# Side-chain preferences of a minibinder against CEBPZOS

The surface that the binder covered on Protein CEBPZOS, from Cucujiformia, was largely helical and rich in aromatic and aliphatic side chains, with a few polar and charged groups among them. The binder, an 81-residue miniprotein, met this surface mainly through its third and fourth helices, with a smaller contribution from its second.

Target sequence: MLIKNPKPAVRKWLKRGAVALFVIEGASFVGSYFLWYRVNTDRDTRKYLYQNYPSVLEAYYKIGETFDSQNQIRQIDLAYWNKES

Starting binder sequence: HHHELEEALRRLVRHFAEMLGMSEEQQRALFDFMRANPHNPEVMQHVGFTIMLRAALRGVSPEAIDEGLDLFVEYIRRVRQ

Backbone model:
Amino acid sequence: MLIKNPKPAVRKWLKRGAVALFVIEGASFVGSYFLWYRVNTDRDTRKYLYQNYPSVLEAYYKIGETFDSQNQIRQIDLAYWNKES
Amino acid sequence: HHHELEEALRRLVRHFAEMLGMSEEQQRALFDFMRANPHNPEVMQHVGFTIMLRAALRGVSPEAIDEGLDLFVEYIRRVRQ
């Protein structure tokens, strides 16, 4: 079995991942990024946060709104969930 | 200008460290990472969300999480001025 050195680009991402692990304690870099991706792209995941971790969902919305004042994900989500009832 | 940004970041990182029980080494790494990437929205949003999620999972009080969120938003707003 041959063990090869990772490509330079892979080493750069491993270095960035190591920094992220200091922030995420105990969670893998890949798992953290995937969860972040799911929250950004999946309204059902945000509904789970709304029901079970409302302070986390509030943080998600407020951080996004701080970076982009025209971010309307909060308003769209709330309108959608109100129609579901 | 830069002095105020760095002080705001130090306050933010200290609060994050208190919520998550971070070592001095971890605090320096987080400070350096955030200082080097202040204008990358994807990176900063990921970091902020992950810290708040982790604090919630560790049972950190909603009040401490809200305070951390306020410090984070304040830092981002200062960066973007």

Every structure and outcome described here was computed, and none rests on a binding measurement. Each step made one swap in the baseline, the best design up to that point. Target residues are labelled as such, and all others belong to the binder.

## Helices 2 and 3 near target F22 to F29

The first step, Q26M, replaced a helix 2 glutamine that rested against target F22. Predicted binding was about the same, and the baseline was kept. The methionine lay against target E25 instead. Elsewhere, E42 reached target W36 and T50 moved from target I24 to target S32, while F49 lost target Y60 and R54 no longer packed against target E25. These gains and losses may have cancelled.

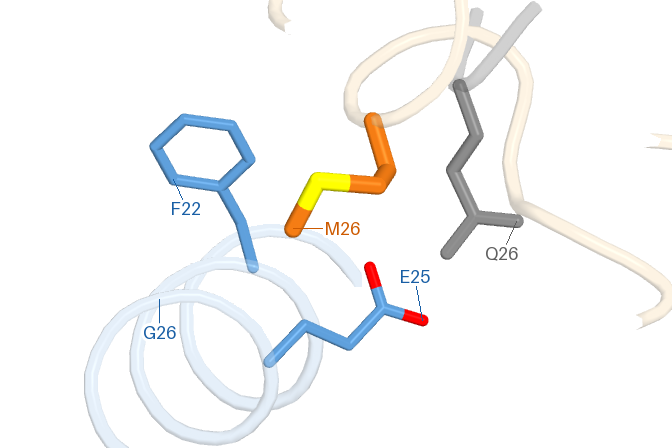
The Q26M swap beside target F22, E25 and G26, with the old side chain in gray, the new one in orange and target residues in blue. Each close-up shows one of several predicted models, with close polar atoms joined by dashes; the discussion ignores those that don't recur across predictions.

V47Y put an aromatic ring on helix 3, where the valine had made no lasting contact with the target. The modelled interface neither improved nor deteriorated, so valine stayed. The tyrosine did reach target F29, but this pairing of rings apparently added little.

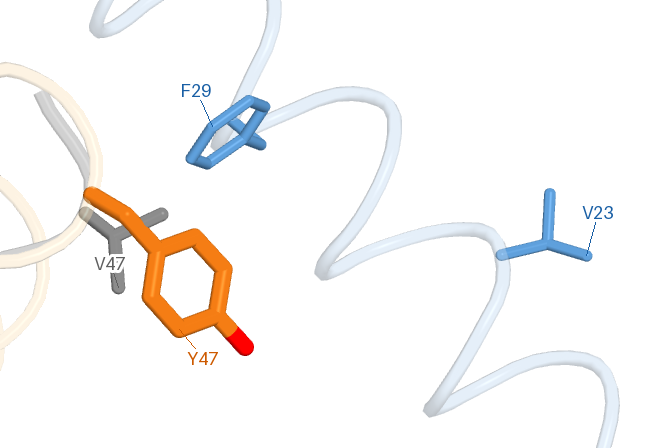
The V47Y swap, with target V23 and F29.

Q26R exchanged the glutamine lying on target F22 for a long, positively charged side chain. The variant was predicted to bind more tightly and became the baseline. R26 formed a salt bridge with target E25, while R54 gave up its own salt bridge and packing there and gained a hydrogen bond to target S28. T50 shifted from target I24 to target S32. The benefit could have come from the new charge pair or from the rearrangement around it.

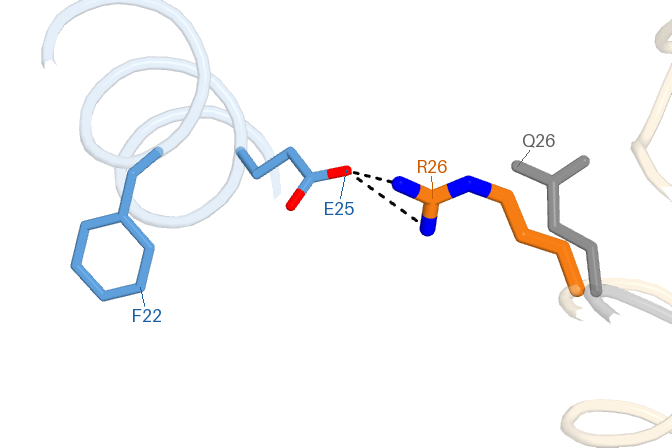
The Q26R swap, with target F22 and E25.

## The hydrophobic centre and the loop before helix 3

F49Y added a hydroxyl to the helix 3 ring that sat among target W36, V39, V56 and Y60. The modelled interface deteriorated sharply, and the swap was discarded. The tyrosine kept target W36, V39 and V56 but lost target Y60. A hydroxyl is costly to bury without a hydrogen-bonding partner, and this mostly nonpolar site probably accommodated neither its polarity nor its extra length.

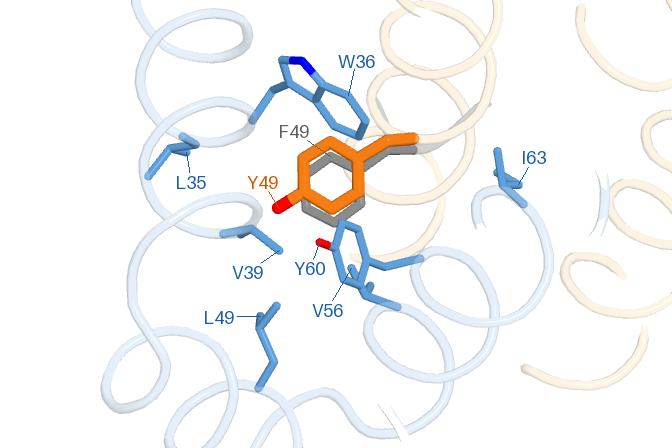
The F49Y swap among target L35, W36, V39, L49, V56, Y60 and I63.

In the loop before helix 3, P38A replaced a proline that had no stable contact with the target. The result was a better predicted binder, which was carried forward. The alanine made no stable contact either, so the contacts did not explain the gain. One possibility is that removing proline's backbone constraint let the loop settle more favorably.

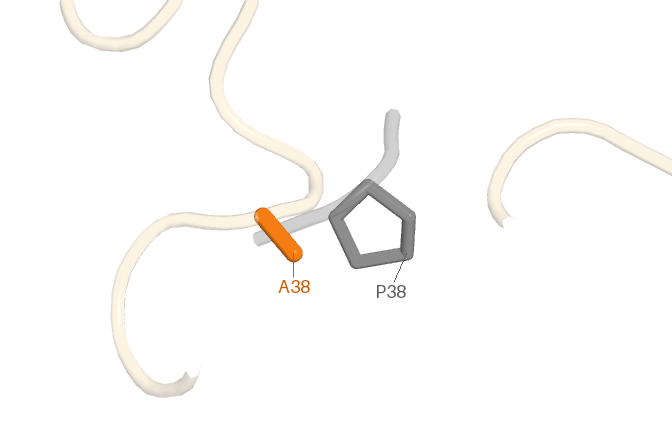
The P38A swap, with no target residue close enough to be drawn.

F49H placed a smaller, polar ring where phenylalanine had touched target W36, V39, V56 and Y60. This design was expected to be a much weaker binder, and phenylalanine was retained. The histidine hydrogen-bonded to target W36 and lay against target W36, Y60 and I63, but no longer reached target V39 or V56. Although F72 gained target F67, Q45 lost target W36, L53 lost target V56, and H46 lost its hydrogen bond to target S32. As with tyrosine, a more polar ring seemed a poor fit for this site, even when it found a hydrogen bond.

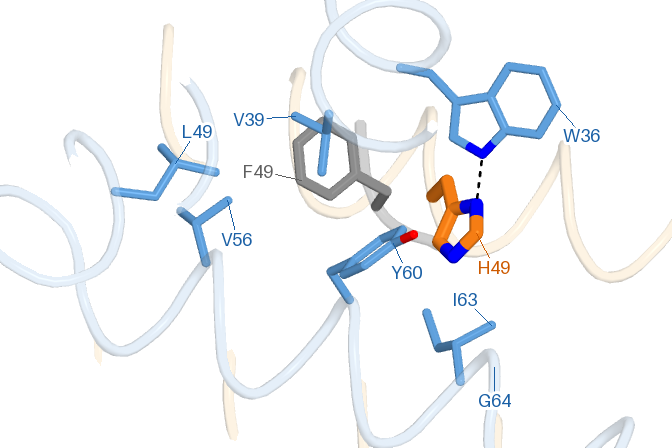
The F49H swap among target W36, V39, L49, V56, Y60 and I63.

## The target helix from A59 to F67

P41Y replaced the proline near the start of helix 3, which leaned on target F67. The variant was predicted to bind more weakly and was set aside. Tyrosine touched the same target residue, so the contacts offered no clear cause. Proline often suits the first turn of a helix, and its compact, rigid ring may have fitted there better.

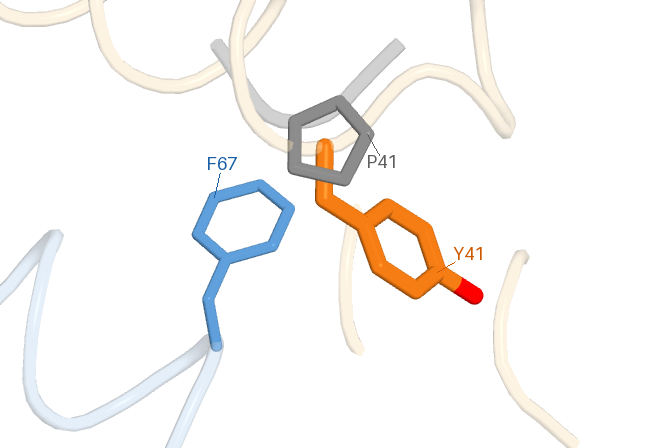
The P41Y swap, with target F67.

G48V gave a side chain to a helix 3 position where glycine had only grazed target I63. There was no appreciable change in predicted binding, and the baseline stood. The valine packed against target I63, F72 met target F67, and R80 gained a hydrogen bond to the backbone of target T66. There appeared to be room for a small branched group, but little reward for supplying one.

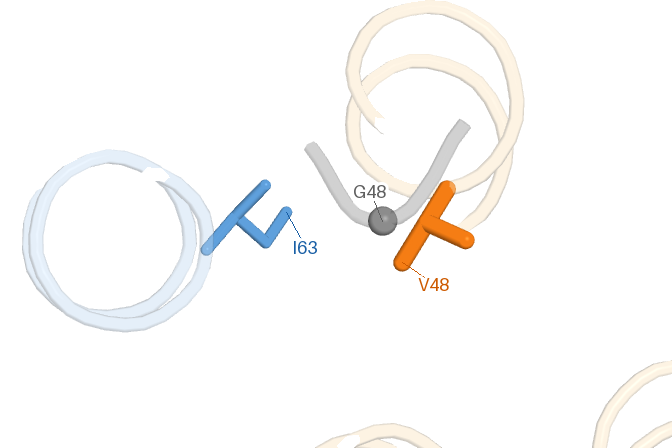
The G48V swap, with target I63.

On helix 4, V73I lengthened a side chain that rested on target K62. The design was an equally good predicted binder and was not adopted. Isoleucine kept the same partner and found no other, suggesting that the extra carbon buried little additional surface.

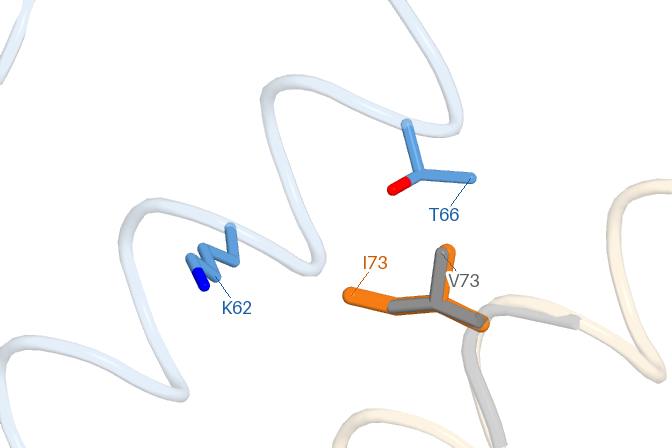
The V73I swap, with target K62 and T66.

L69T put a smaller, more polar residue in place of a helix 4 leucine that touched target A59, K62 and I63. The modelled interface improved, and T69 joined R26 and A38 in the baseline. Threonine kept target A59 and K62 but let go of target I63. Meanwhile, A56 met target Y53, I65 met target S55, and V73 met target T66. The shorter side chain may have allowed the helices to seat more closely, trading a local contact for broader packing.

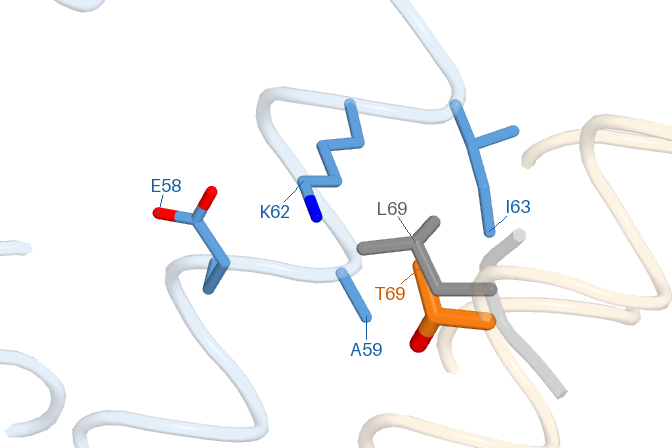
The L69T swap, with target E58, A59, K62 and I63.

## The helix 3 and 4 face and its supporting scaffold

L12A trimmed a helix 1 leucine that had no persistent contact with the target. Predicted binding stayed level, and leucine was kept. Alanine also had no target partner, yet E42 gained a hydrogen bond to target Y33 and packing against target W36, V73 reached target I63, and F49 lost target L49. These presumably indirect shifts brought no net advantage.

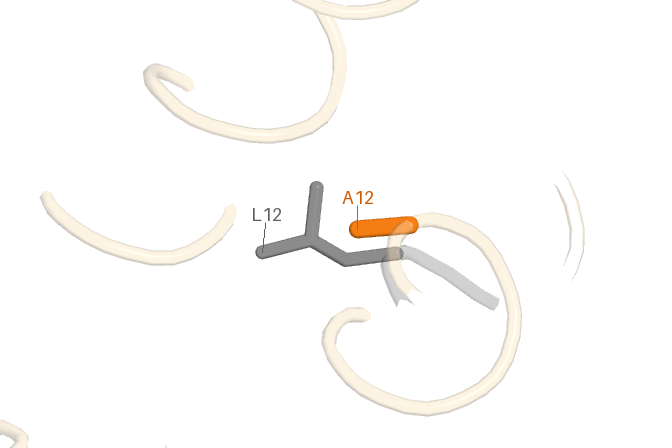
The L12A swap, with no target residue near enough to show.

V47L offered a larger aliphatic group where valine had no regular partner on the target. The modelled interface was about as good as before, and the baseline did not change. Leucine found no partner either, and H46 lost its packing against target S32. Together with the tyrosine variant, this suggested that position 47 mattered little to the interface.

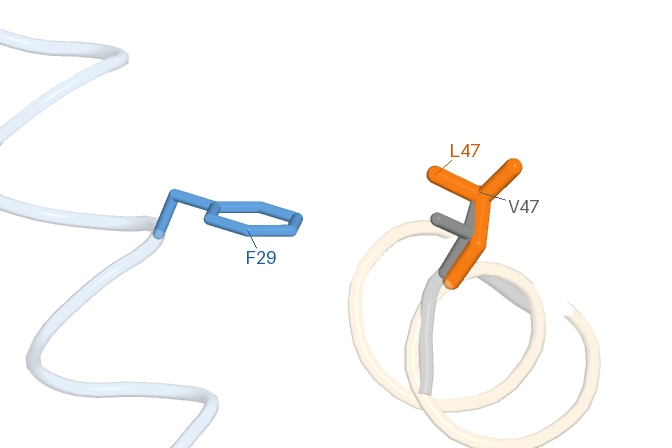
The V47L swap near target F29, with the old binder laid onto the new pose.

M52F exchanged a flexible helix 3 methionine, which lay on target A59, for a rigid ring. The variant was expected to be neither a stronger nor a weaker binder, so methionine remained. Phenylalanine covered target A59 and I63, while Q45 lost its contact with target I63. The ring may simply have taken over packing that another residue had provided.

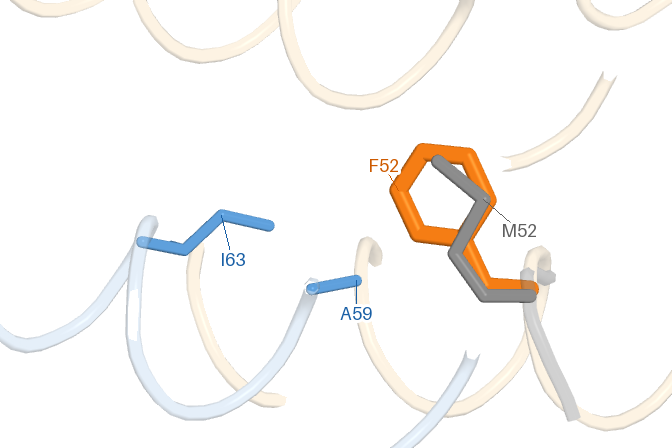
The M52F swap, with target A59 and I63.

A38L enlarged the loop alanine, which had not engaged the target. Predicted affinity was essentially unchanged, and alanine stayed. Leucine likewise formed no lasting contact, though V73 picked up target I63. The similar showing of alanine and leucine fitted the idea that the earlier gain came from removing proline.

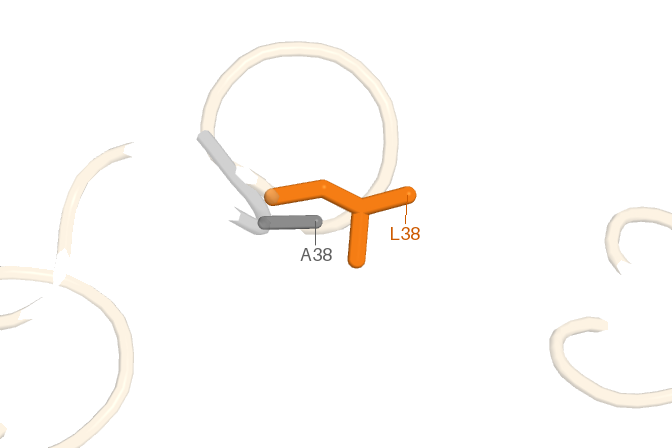
The A38L swap, with no target residue within drawing range.

V73L altered the size and branching of the valine that now touched target K62 and T66. It gave a comparable predicted binder and was not carried forward. Leucine kept both partners and added target I63, but I76 lost target T66 and R80 lost its hydrogen bond to the backbone of target F67. The local gain was plausibly offset farther along helix 4.

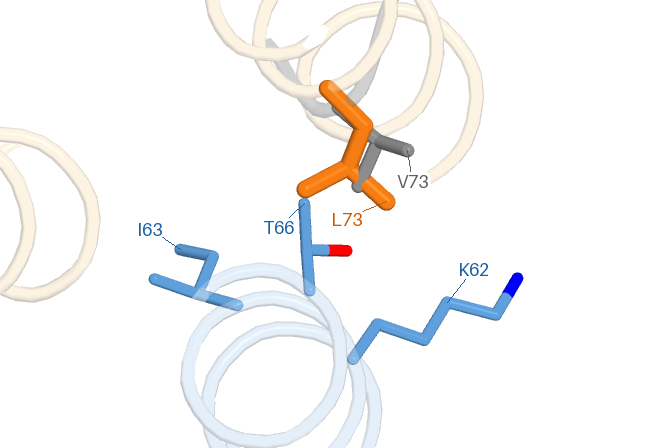
The V73L swap, with target K62, I63 and T66.

## The helix 2 rim beside target E25

R26Q restored glutamine in place of the arginine that formed a salt bridge with target E25. The design was predicted to bind about as tightly, and the baseline kept arginine. Glutamine lay against target V23, while A29 gained target V19 and R54 packed against target I24. This packing may have compensated for the lost charge pair. Arginine's earlier advantage was thus not evident once A38 and T69 were present, and may have depended on the surrounding design.

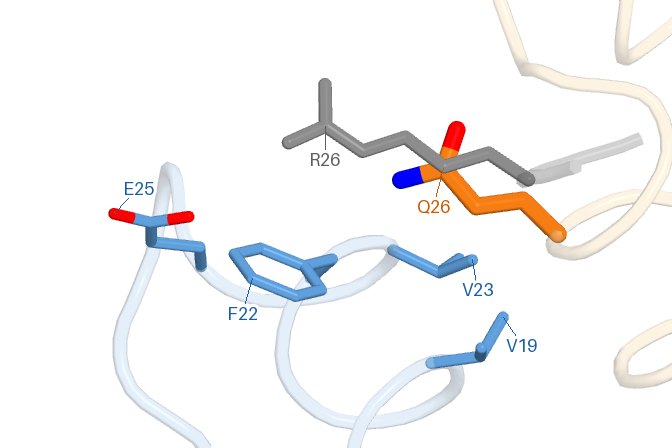
The R26Q swap, with target V19, F22, V23 and E25.

E25R reversed the charge of the binder's own E25, a helix 2 residue without a steady target partner. The modelled interface held level, and glutamate was retained. Arginine made no steady contact either, which probably explains why the sign of the charge mattered so little.

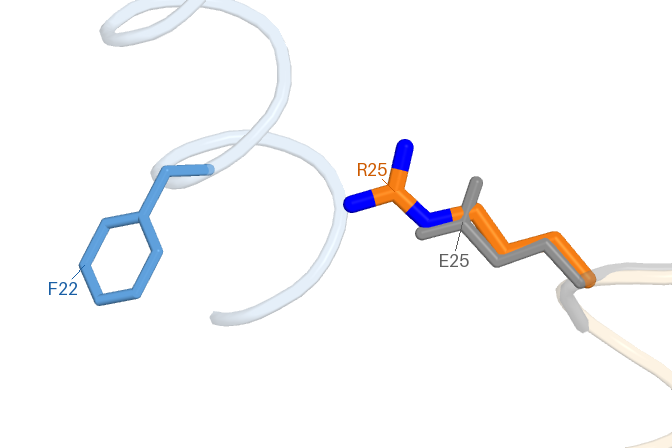
The binder's E25R swap, with target F22.

R26K substituted lysine for the arginine paired with target E25. The variant was expected to bind with similar strength, leaving the baseline in place. Lysine preserved the salt bridge, although H46 lost its packing against target S32. Either positive side chain therefore seemed able to serve at this rim.

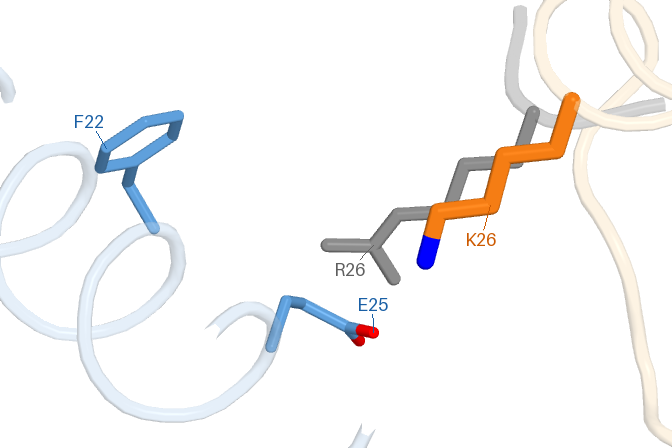
The R26K swap, with target F22 and E25.

## The interface as a whole

The best design of the series carried Q26R, P38A and L69T. It was a far better predicted binder than the starting design, and its interface was modelled with confidence.

Final binder sequence: HHHELEEALRRLVRHFAEMLGMSEERQRALFDFMRANAHNPEVMQHVGFTIMLRAALRGVSPEAIDEGTDLFVEYIRRVRQ

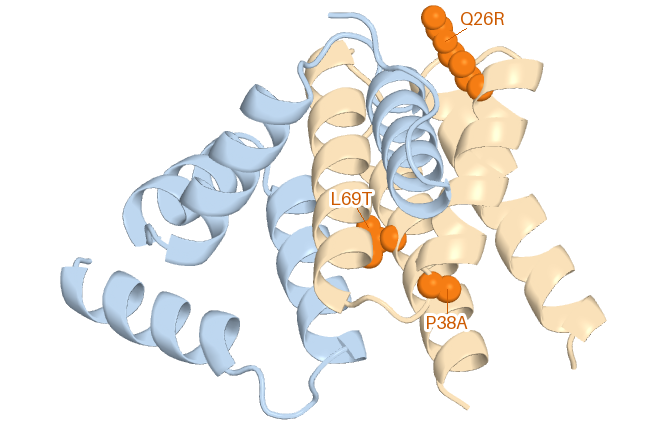
The whole final complex, with the target in pale blue, the binder in pale orange and the side chains that differ from the start as orange spheres.

In this model, helices 3 and 4 carried most of the interface. F49 sat among target W36, V39, L49, V56 and Y60, flanked by Q45 and H46 on target W36, M52 on target A59, L53 on target V56, and A56 and L57 on target Y53. P41, M44, Q45, I76 and R80 gathered around target F67, and F72 covered target I63. Salt bridges joined R26 to target E25 and D70 to target K62. Hydrogen bonds linked H46 to target S32, R54 to the backbone of target E25, and R80 to the backbone of target F67. Many of these positions were never varied, so their importance could only be inferred from their contacts.

Among the side chains compared, the predictions favored a nonpolar phenylalanine at position 49, proline at 41, the smaller threonine over leucine at 69, and alanine or leucine in place of proline at 38. Arginine or lysine at 26 complemented target E25, although glutamine did about as well in the final background. Extra bulk at 47, 48, 52 or 73 was tolerated without benefit, even when it added a contact. What the predictions favored avoiding was tyrosine at 41 and, above all, a more polar ring at 49, in the hydrophobic centre of the site.